# Substitutions in a minibinder against a Nostoc toprim domain-containing protein

The target was a toprim domain-containing protein from Nostoc.

Target sequence: MYLGSIPKRREGWFYFHLGGQPTDPVEKVVLLKSPIDAVSFAMLEYQLRGDVPPNRTLYMALDNPKSLPVEQLQHIPNLQVAFDSDDEGNAAARVVKELLPQSKRLKCKADDWNQQLIDYLKQKKQQLRQEQDLSL

Starting minibinder sequence: SKEKKEELFETTIPLLDLLFKNGASAETIREVVEDFGEEISKKDSDEYSERLIARLFAHFEKVIKKKKSQ

Predicted complex (target, then binder):
Amino acid sequence: MYLGSIPKRREGWFYFHLGGQPTDPVEKVVLLKSPIDAVSFAMLEYQLRGDVPPNRTLYMALDNPKSLPVEQLQHIPNLQVAFDSDDEGNAAARVVKELLPQSKRLKCKADDWNQQLIDYLKQKKQQLRQEQDLSL
Amino acid sequence: SKEKKEELFETTIPLLDLLFKNGASAETIREVVEDFGEEISKKDSDEYSERLIARLFAHFEKVIKKKKSQ
Repeated sequence: MYLGSIPKRREGWFYFHLGGQPTDPVEKVVLLKSPIDAVSFAMLEYQLRGDVPPNRTLYMALDNPKSLPVEQLQHIPNLQVAFDSDDEGNAAARVVKELLPQSKRLKCKADDWNQQLIDYLKQKKQQLRQEQDLSL
Repeated sequence: SKEKKEELFETTIPLLDLLFKNGASAETIREVVEDFGEEISKKDSDEYSERLIARLFAHFEKVIKKKKSQ
């Protein structure tokens, strides 16, 4: 569905799109707590998949769950809630679940999505170095 | 720590490039850089952190300038 009227910072929203074409309907939305979390999550997905998402995907950071654009999001089939795994993030995710029952909770295993990205890149870098040493 | 801040910087650069390549506006990219600066400043506001932020802005401005010349 078309989401082009959502203002960036006026309601505490930060967002960007990846995948598909600009005119494609948004088929996936990922909700995060901060802009750094949103870009970290998107990069982690890019690293794991090897490419941007195949479908038009919106990454959205929300400071306040009360700013959630429920009417625009209720038609999104793939709605992922990737707030931090702490008490505040879990409580925010429950609020979203009550308003948008189709949402699915994605919990970060590290302290936040940026730390999880850093951990993944360190592991990937170490694995490549070990493979180079063995090939000698 | 300095190591964690440098790792954050190094992971942010390719992400900004990815966003820009996929049509993100210069304003959107600038907002990411500003949020990066706020996150770094929460831990410690010092000269090293300011230099990391300035390097990120310099990279961003270079990328924007390159796109305009194409």

All structures and changes in binding described here were predicted by computation rather than measured.

## Positions along binder helices 1 and 2

The first mutant, carrying F36K and E39Y in binder helix 2, was a poorer predicted binder than the starting design, which served as the reference. Neither protein could be placed reliably on the target, so no contact explained the difference.

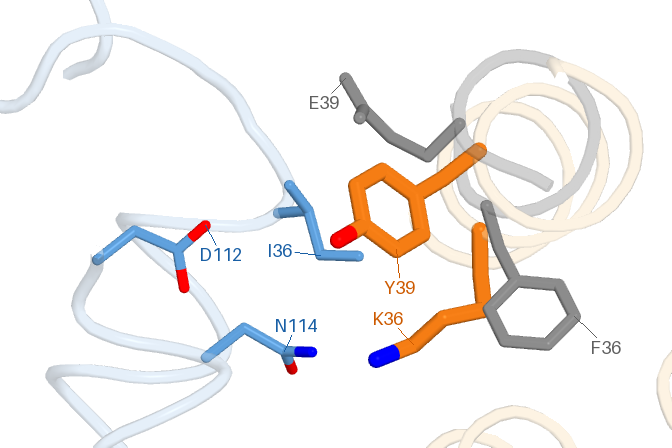
Binder substitutions F36K and E39Y are shown with target I36, D112 and N114, with old side chains gray, new ones orange and target residues blue. The close-ups each come from a single predicted structure, whose polar contacts are dashed; the text goes by what most predictions agree on, which may be fewer bonds.

T28V, also in helix 2, was disfavored by the calculation. It exchanged a hydroxyl for a methyl group, but the binding mode remained uncertain.

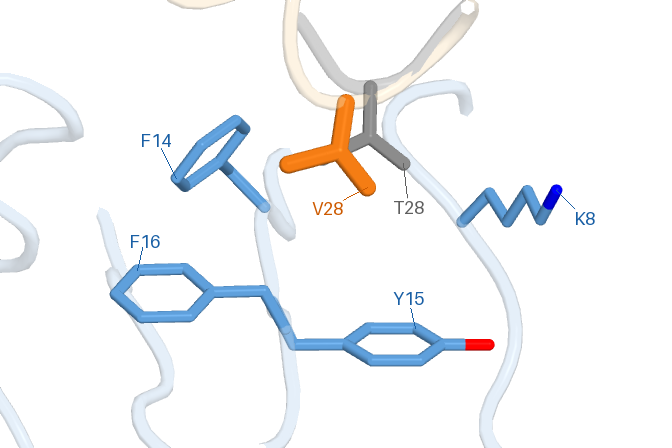
Binder T28V is shown with target K8, F14, Y15 and F16.

A mutant combining E7D, L15V and L19R in helix 1 with E39D in helix 2 underperformed in silico. Three side chains became shorter and a leucine gave way to a charged residue, with no dependable complex to suggest which change mattered.

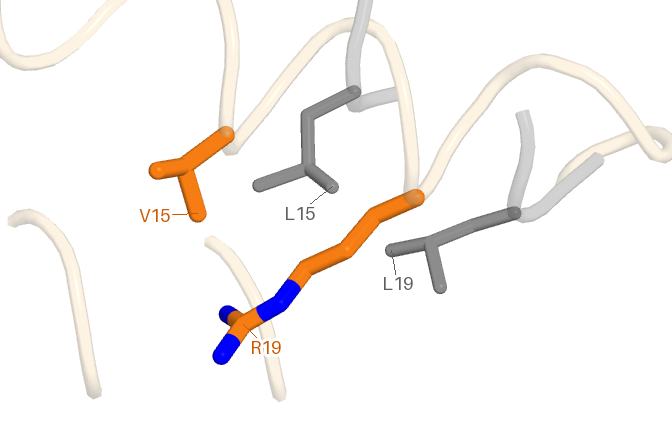
Binder L15V and L19R are shown with the old binder laid onto the new pose.

E31I was predicted to be deleterious. It replaced an acid on helix 2 with a branched hydrophobic residue, and the binder's position was again unresolved.

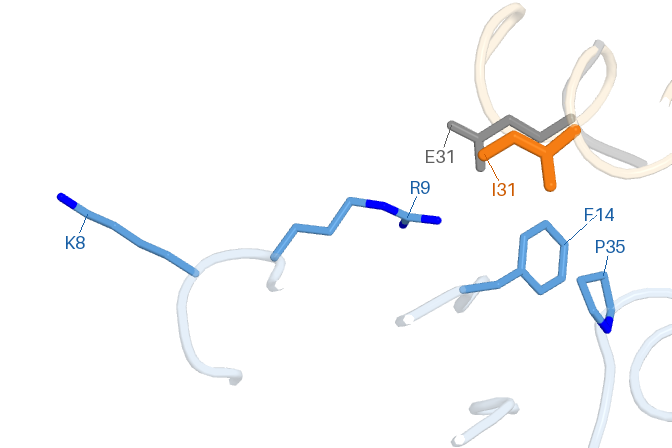
Binder E31I is shown with target K8, R9, F14 and P35.

K4Q, which removed a positive charge early in helix 1, was predicted to diminish binding. No contacts could be assigned, and the starting design remained the reference.

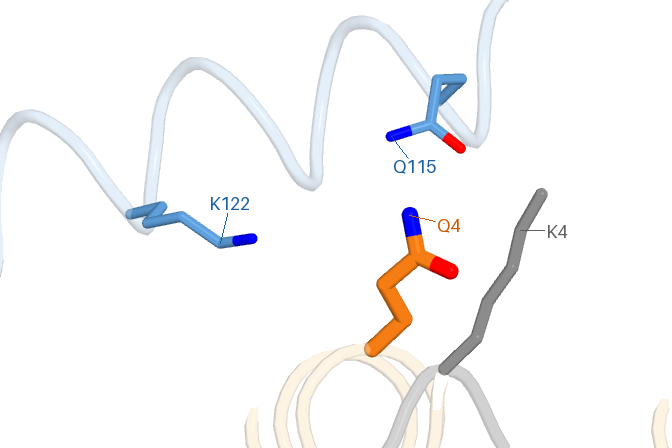
Binder K4Q is shown with target Q115 and K122.

## The face of helix 1

E7T was predicted to boost binding, and this mutant became the reference. The binder now adopted a well-defined position, with T7 resting against L117 and I118 on a target helix. Threonine's small, partly nonpolar side chain probably suited these aliphatic residues better than a carboxylate, which is costly to remove from water.

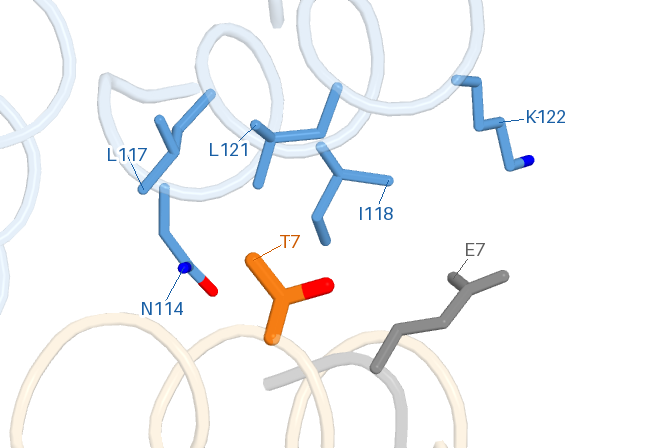
Binder E7T is shown with target N114, L117 and I118.

The calculation favored N22Q, which was carried forward. Binder N22 had touched target L18 and formed hydrogen bonds to target R56 and the backbone of target G19. Q22 kept only the G19 bond and added packing against target V52. The extra methylene may have helped the amide fit among these loops, although the exchange of contacts did not clearly account for the gain.

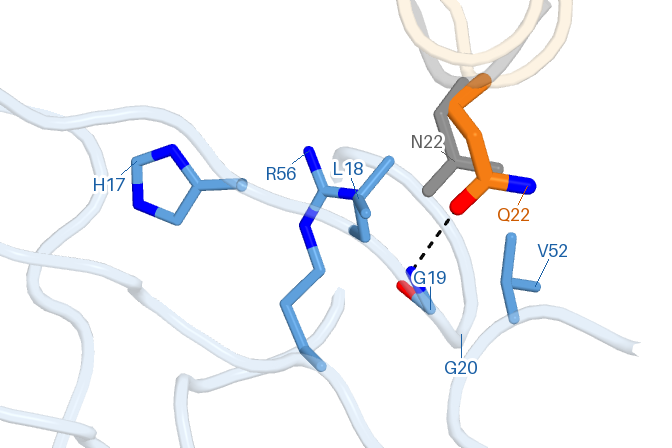
Binder N22Q is shown with target L18, G19, V52 and R56.

P14Q gave a better predicted binder and was retained. The proline had only grazed target M43, and the glutamine made similarly faint contact with target M43 and Q47. Elsewhere, binder E31 gained a salt bridge to target R9. Because proline lacks the backbone hydrogen-bond donor used in a helix, the benefit plausibly came from a more regular helix 1.

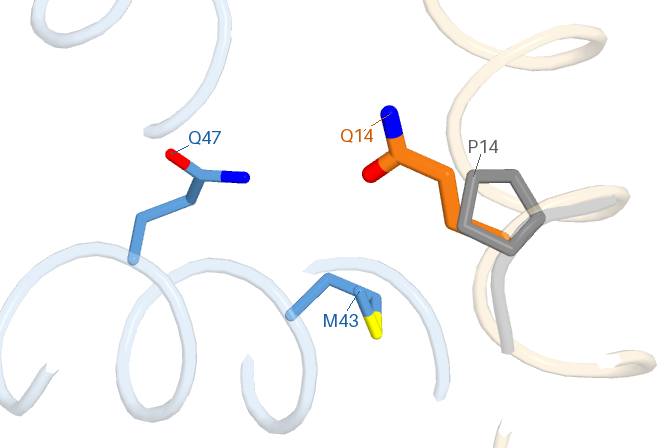
Binder P14Q is shown with target M43 and Q47.

## Helix 2 and the target strand

Together, T28E and D35M outperformed the reference in silico, and both were kept. Binder T28 had lacked a stable partner, whereas E28 lay against target F16 and formed hydrogen bonds with target H17, including its backbone. M35 preserved the aspartate's contact with target F14 and also reached target P35, while binder E31 lost its packing and salt bridge with target R9. The new hydrogen bonds, the better hydrophobic match, or both could have been responsible.

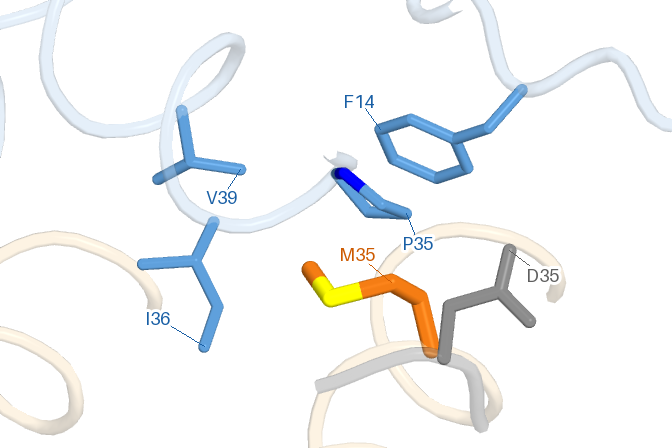
Binder D35M is shown with target F14, P35, I36 and V39.

## The middle of the interface and its edges

L15R was predicted to be strongly deleterious. Binder L15 had nestled among target F16, L18, V39 and M43, a nonpolar patch formed by a strand and a helix. With arginine there, the binder could no longer be placed with confidence, probably because the patch offered no partner for a buried charge.

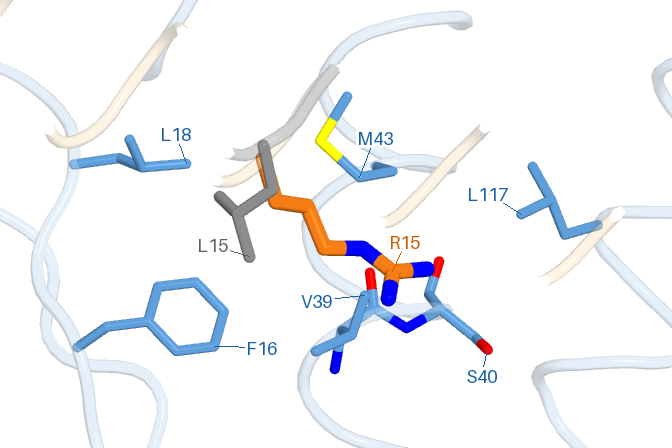
Binder L15R, laid onto the earlier design's pose, is shown with target F16, L18, V39 and M43.

The mutant bearing T7N, T11E, L18N and Q22R was a far poorer predicted binder. In the reference, binder T7 had contacted target I118, binder T11 target M43 and L117, and binder L18 target M43 and Y46, while Q22 engaged target G19 and V52. The mutant had no reliable binding mode. Greater polarity along a largely hydrophobic surface was a likely cause, but no single substitution could be blamed.

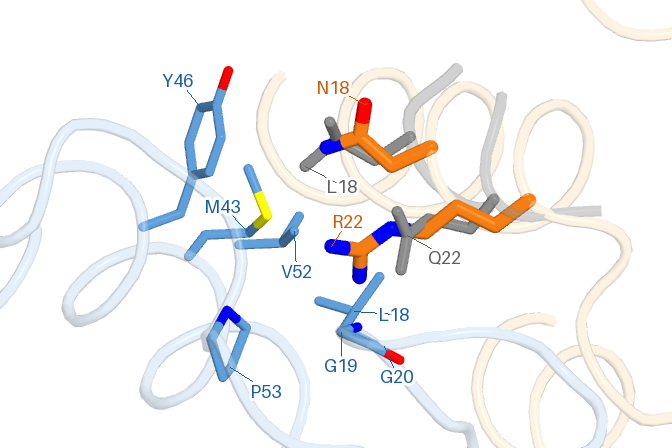
Binder L18N and Q22R, laid onto the earlier design's pose, are shown with target G19, M43, Y46 and V52.

On helix 2, the combination of E31D, V32I, E34Y and E39Q underperformed in silico. Binder E31 had packed and paired with target K8, whereas D31 paired with target R9. Y34 gave up the glutamate's salt bridge to R9 and found no lasting partner. I32 added target F16 to the valine's contact with target F14, but binder L19 lost F16, and position 39 stayed against target I36. The losses may have outweighed the added packing.

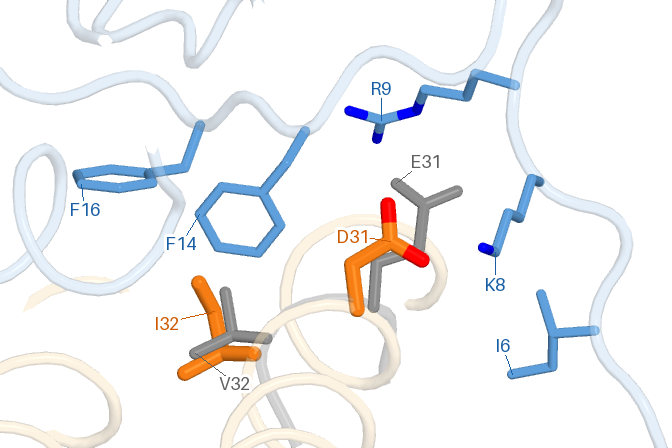
Binder E31D and V32I are shown with target K8, R9, F14 and F16.

Binder L18I was predicted to be neutral and was not adopted. Isoleucine met target M43 and Y46 just as leucine had, while neighboring binder L19 shifted from target F16 to target L18. Hydrophobic character appeared to matter more here than the position of the branch.

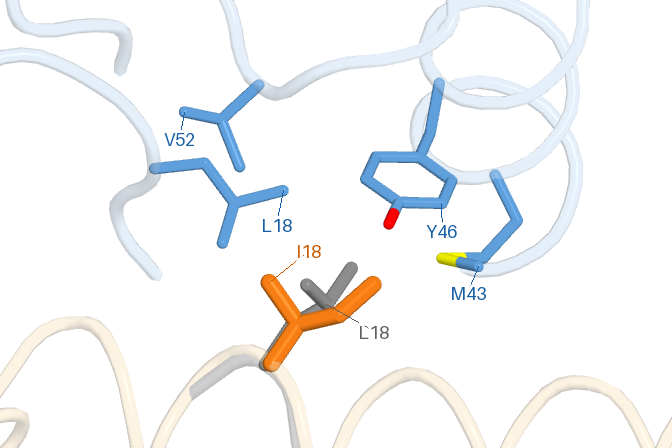
Binder L18I is shown with target L18, M43, Y46 and V52.

A mutant with Q22R, E27Q, E31P and E39L was heavily disfavored by the calculation. R22 kept target V52 and formed a salt bridge to target D51, but lost the backbone bond to target G19. P31 touched target F14 in place of the salt bridge to target K8. Position 27 remained marginal to the interface, and L39 still met target I36. Binder Q14 gained contacts with target M43 and Q47, while binder E28 lost its packing on target F16. Proline may have distorted helix 2, although its effect was not isolated.

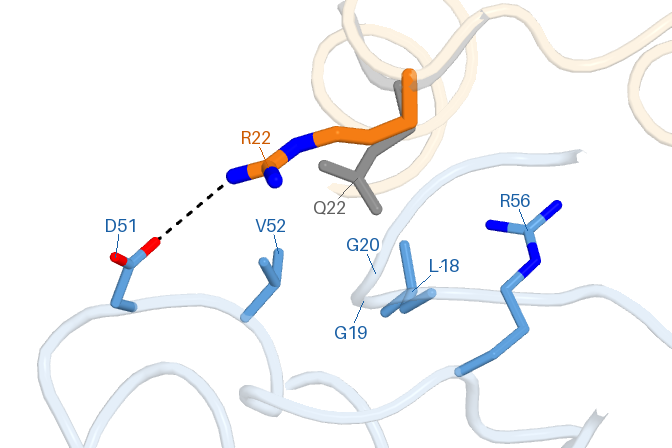
Binder Q22R is shown with target G19, D51, V52 and R56.

Pairing L15K with E34D was predicted to diminish binding sharply. Binder L15 had occupied the nonpolar patch and E34 had paired with target R9, but the mutant had no well-defined position on the target. The resemblance to L15R pointed to the charge at position 15 as the likelier cause.

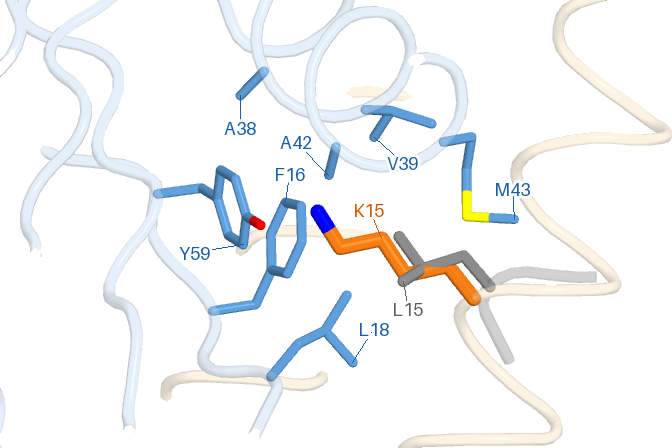
Binder L15K, laid onto the earlier design's pose, is shown with target F16, L18, V39 and M43.

E34D alone left predicted binding about the same, and the reference was unchanged. The shorter acid only brushed target R9, so the glutamate's salt bridge seemed dispensable. This strengthened the inference that lysine had caused the preceding loss.

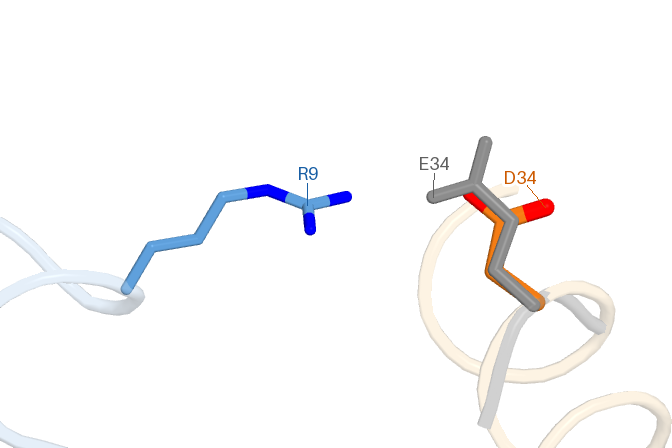
Binder E34D is shown with target R9.

The combination of L8F, L15M, K43A and I64M was predicted to be beneficial and became the reference. F8 kept the leucine's contact with target I36 and extended to target V39. M15 held target F16 and L18 but no longer reached V39 or M43. Nearby, binder T11 gained target V39, and binder Q14 settled against target M43 as binder L18 released it. Binder positions 43, in helix 2, and 64, in helix 3, had no consistent target contact before or after. Redistributed hydrophobic packing was a plausible explanation, but none of these substitutions was tested alone.

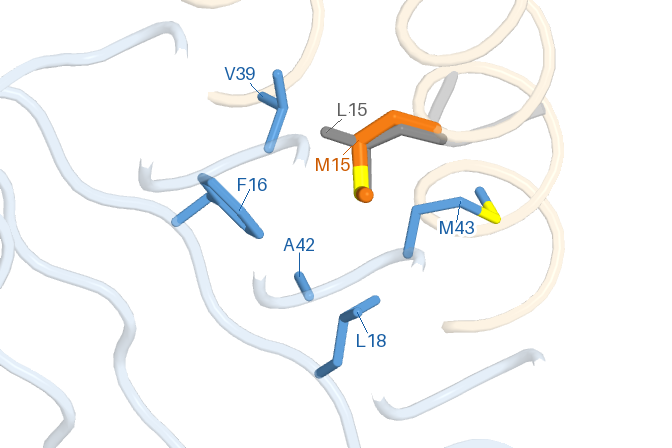
Binder L15M is shown with target F16, L18, V39 and M43.

## The interface as a whole

This last mutant was the best design overall and a far better predicted binder than the start. It carried E7T, L8F, P14Q, L15M, N22Q, T28E, D35M, K43A and I64M, and its interface was modelled with confidence.

Final sequence: SKEKKETFFETTIQMLDLLFKQGASAEEIREVVEMFGEEISKADSDEYSERLIARLFAHFEKVMKKKKSQ

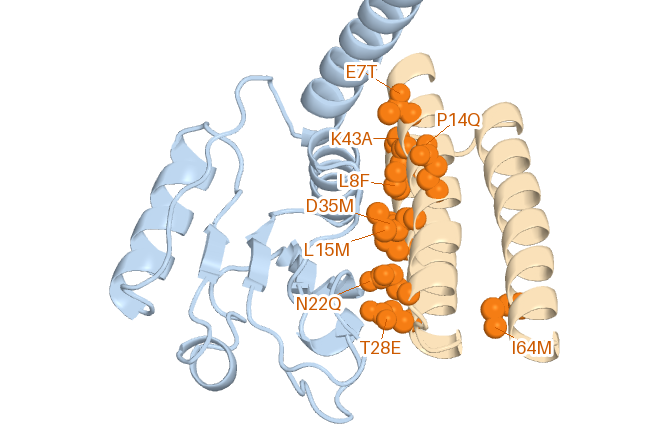
The final complex is shown with the target pale blue, the binder pale orange and side chains that differ from the start as orange spheres.

The predictions favored an uncharged, largely hydrophobic face on binder helix 1. Position 15 called for leucine or methionine against target F16 and L18, and position 18 for leucine or isoleucine against target Y46. Binder F8 covered target I36 and V39, binder L19 met target F16, and threonines at 7 and 11 fitted beside target L117. Glutamine was preferred to proline at 14 and to asparagine at 22, where it bonded to the backbone of target G19.

On helix 2, the favored design placed E28 at target F16 and H17, with nonpolar V32 and M35 on target F14. Salt bridges flanked the hydrophobic surface: binder E3 with target K122, binder K4 with target D112, and binder E34 and E38 with target R9, although position 34 tolerated a shorter acid.

The predictions argued most clearly against a positive charge at position 15. With less certainty, since the substitutions came in groups, they also discouraged greater polarity at 7, 11 and 18, and a proline within helix 2.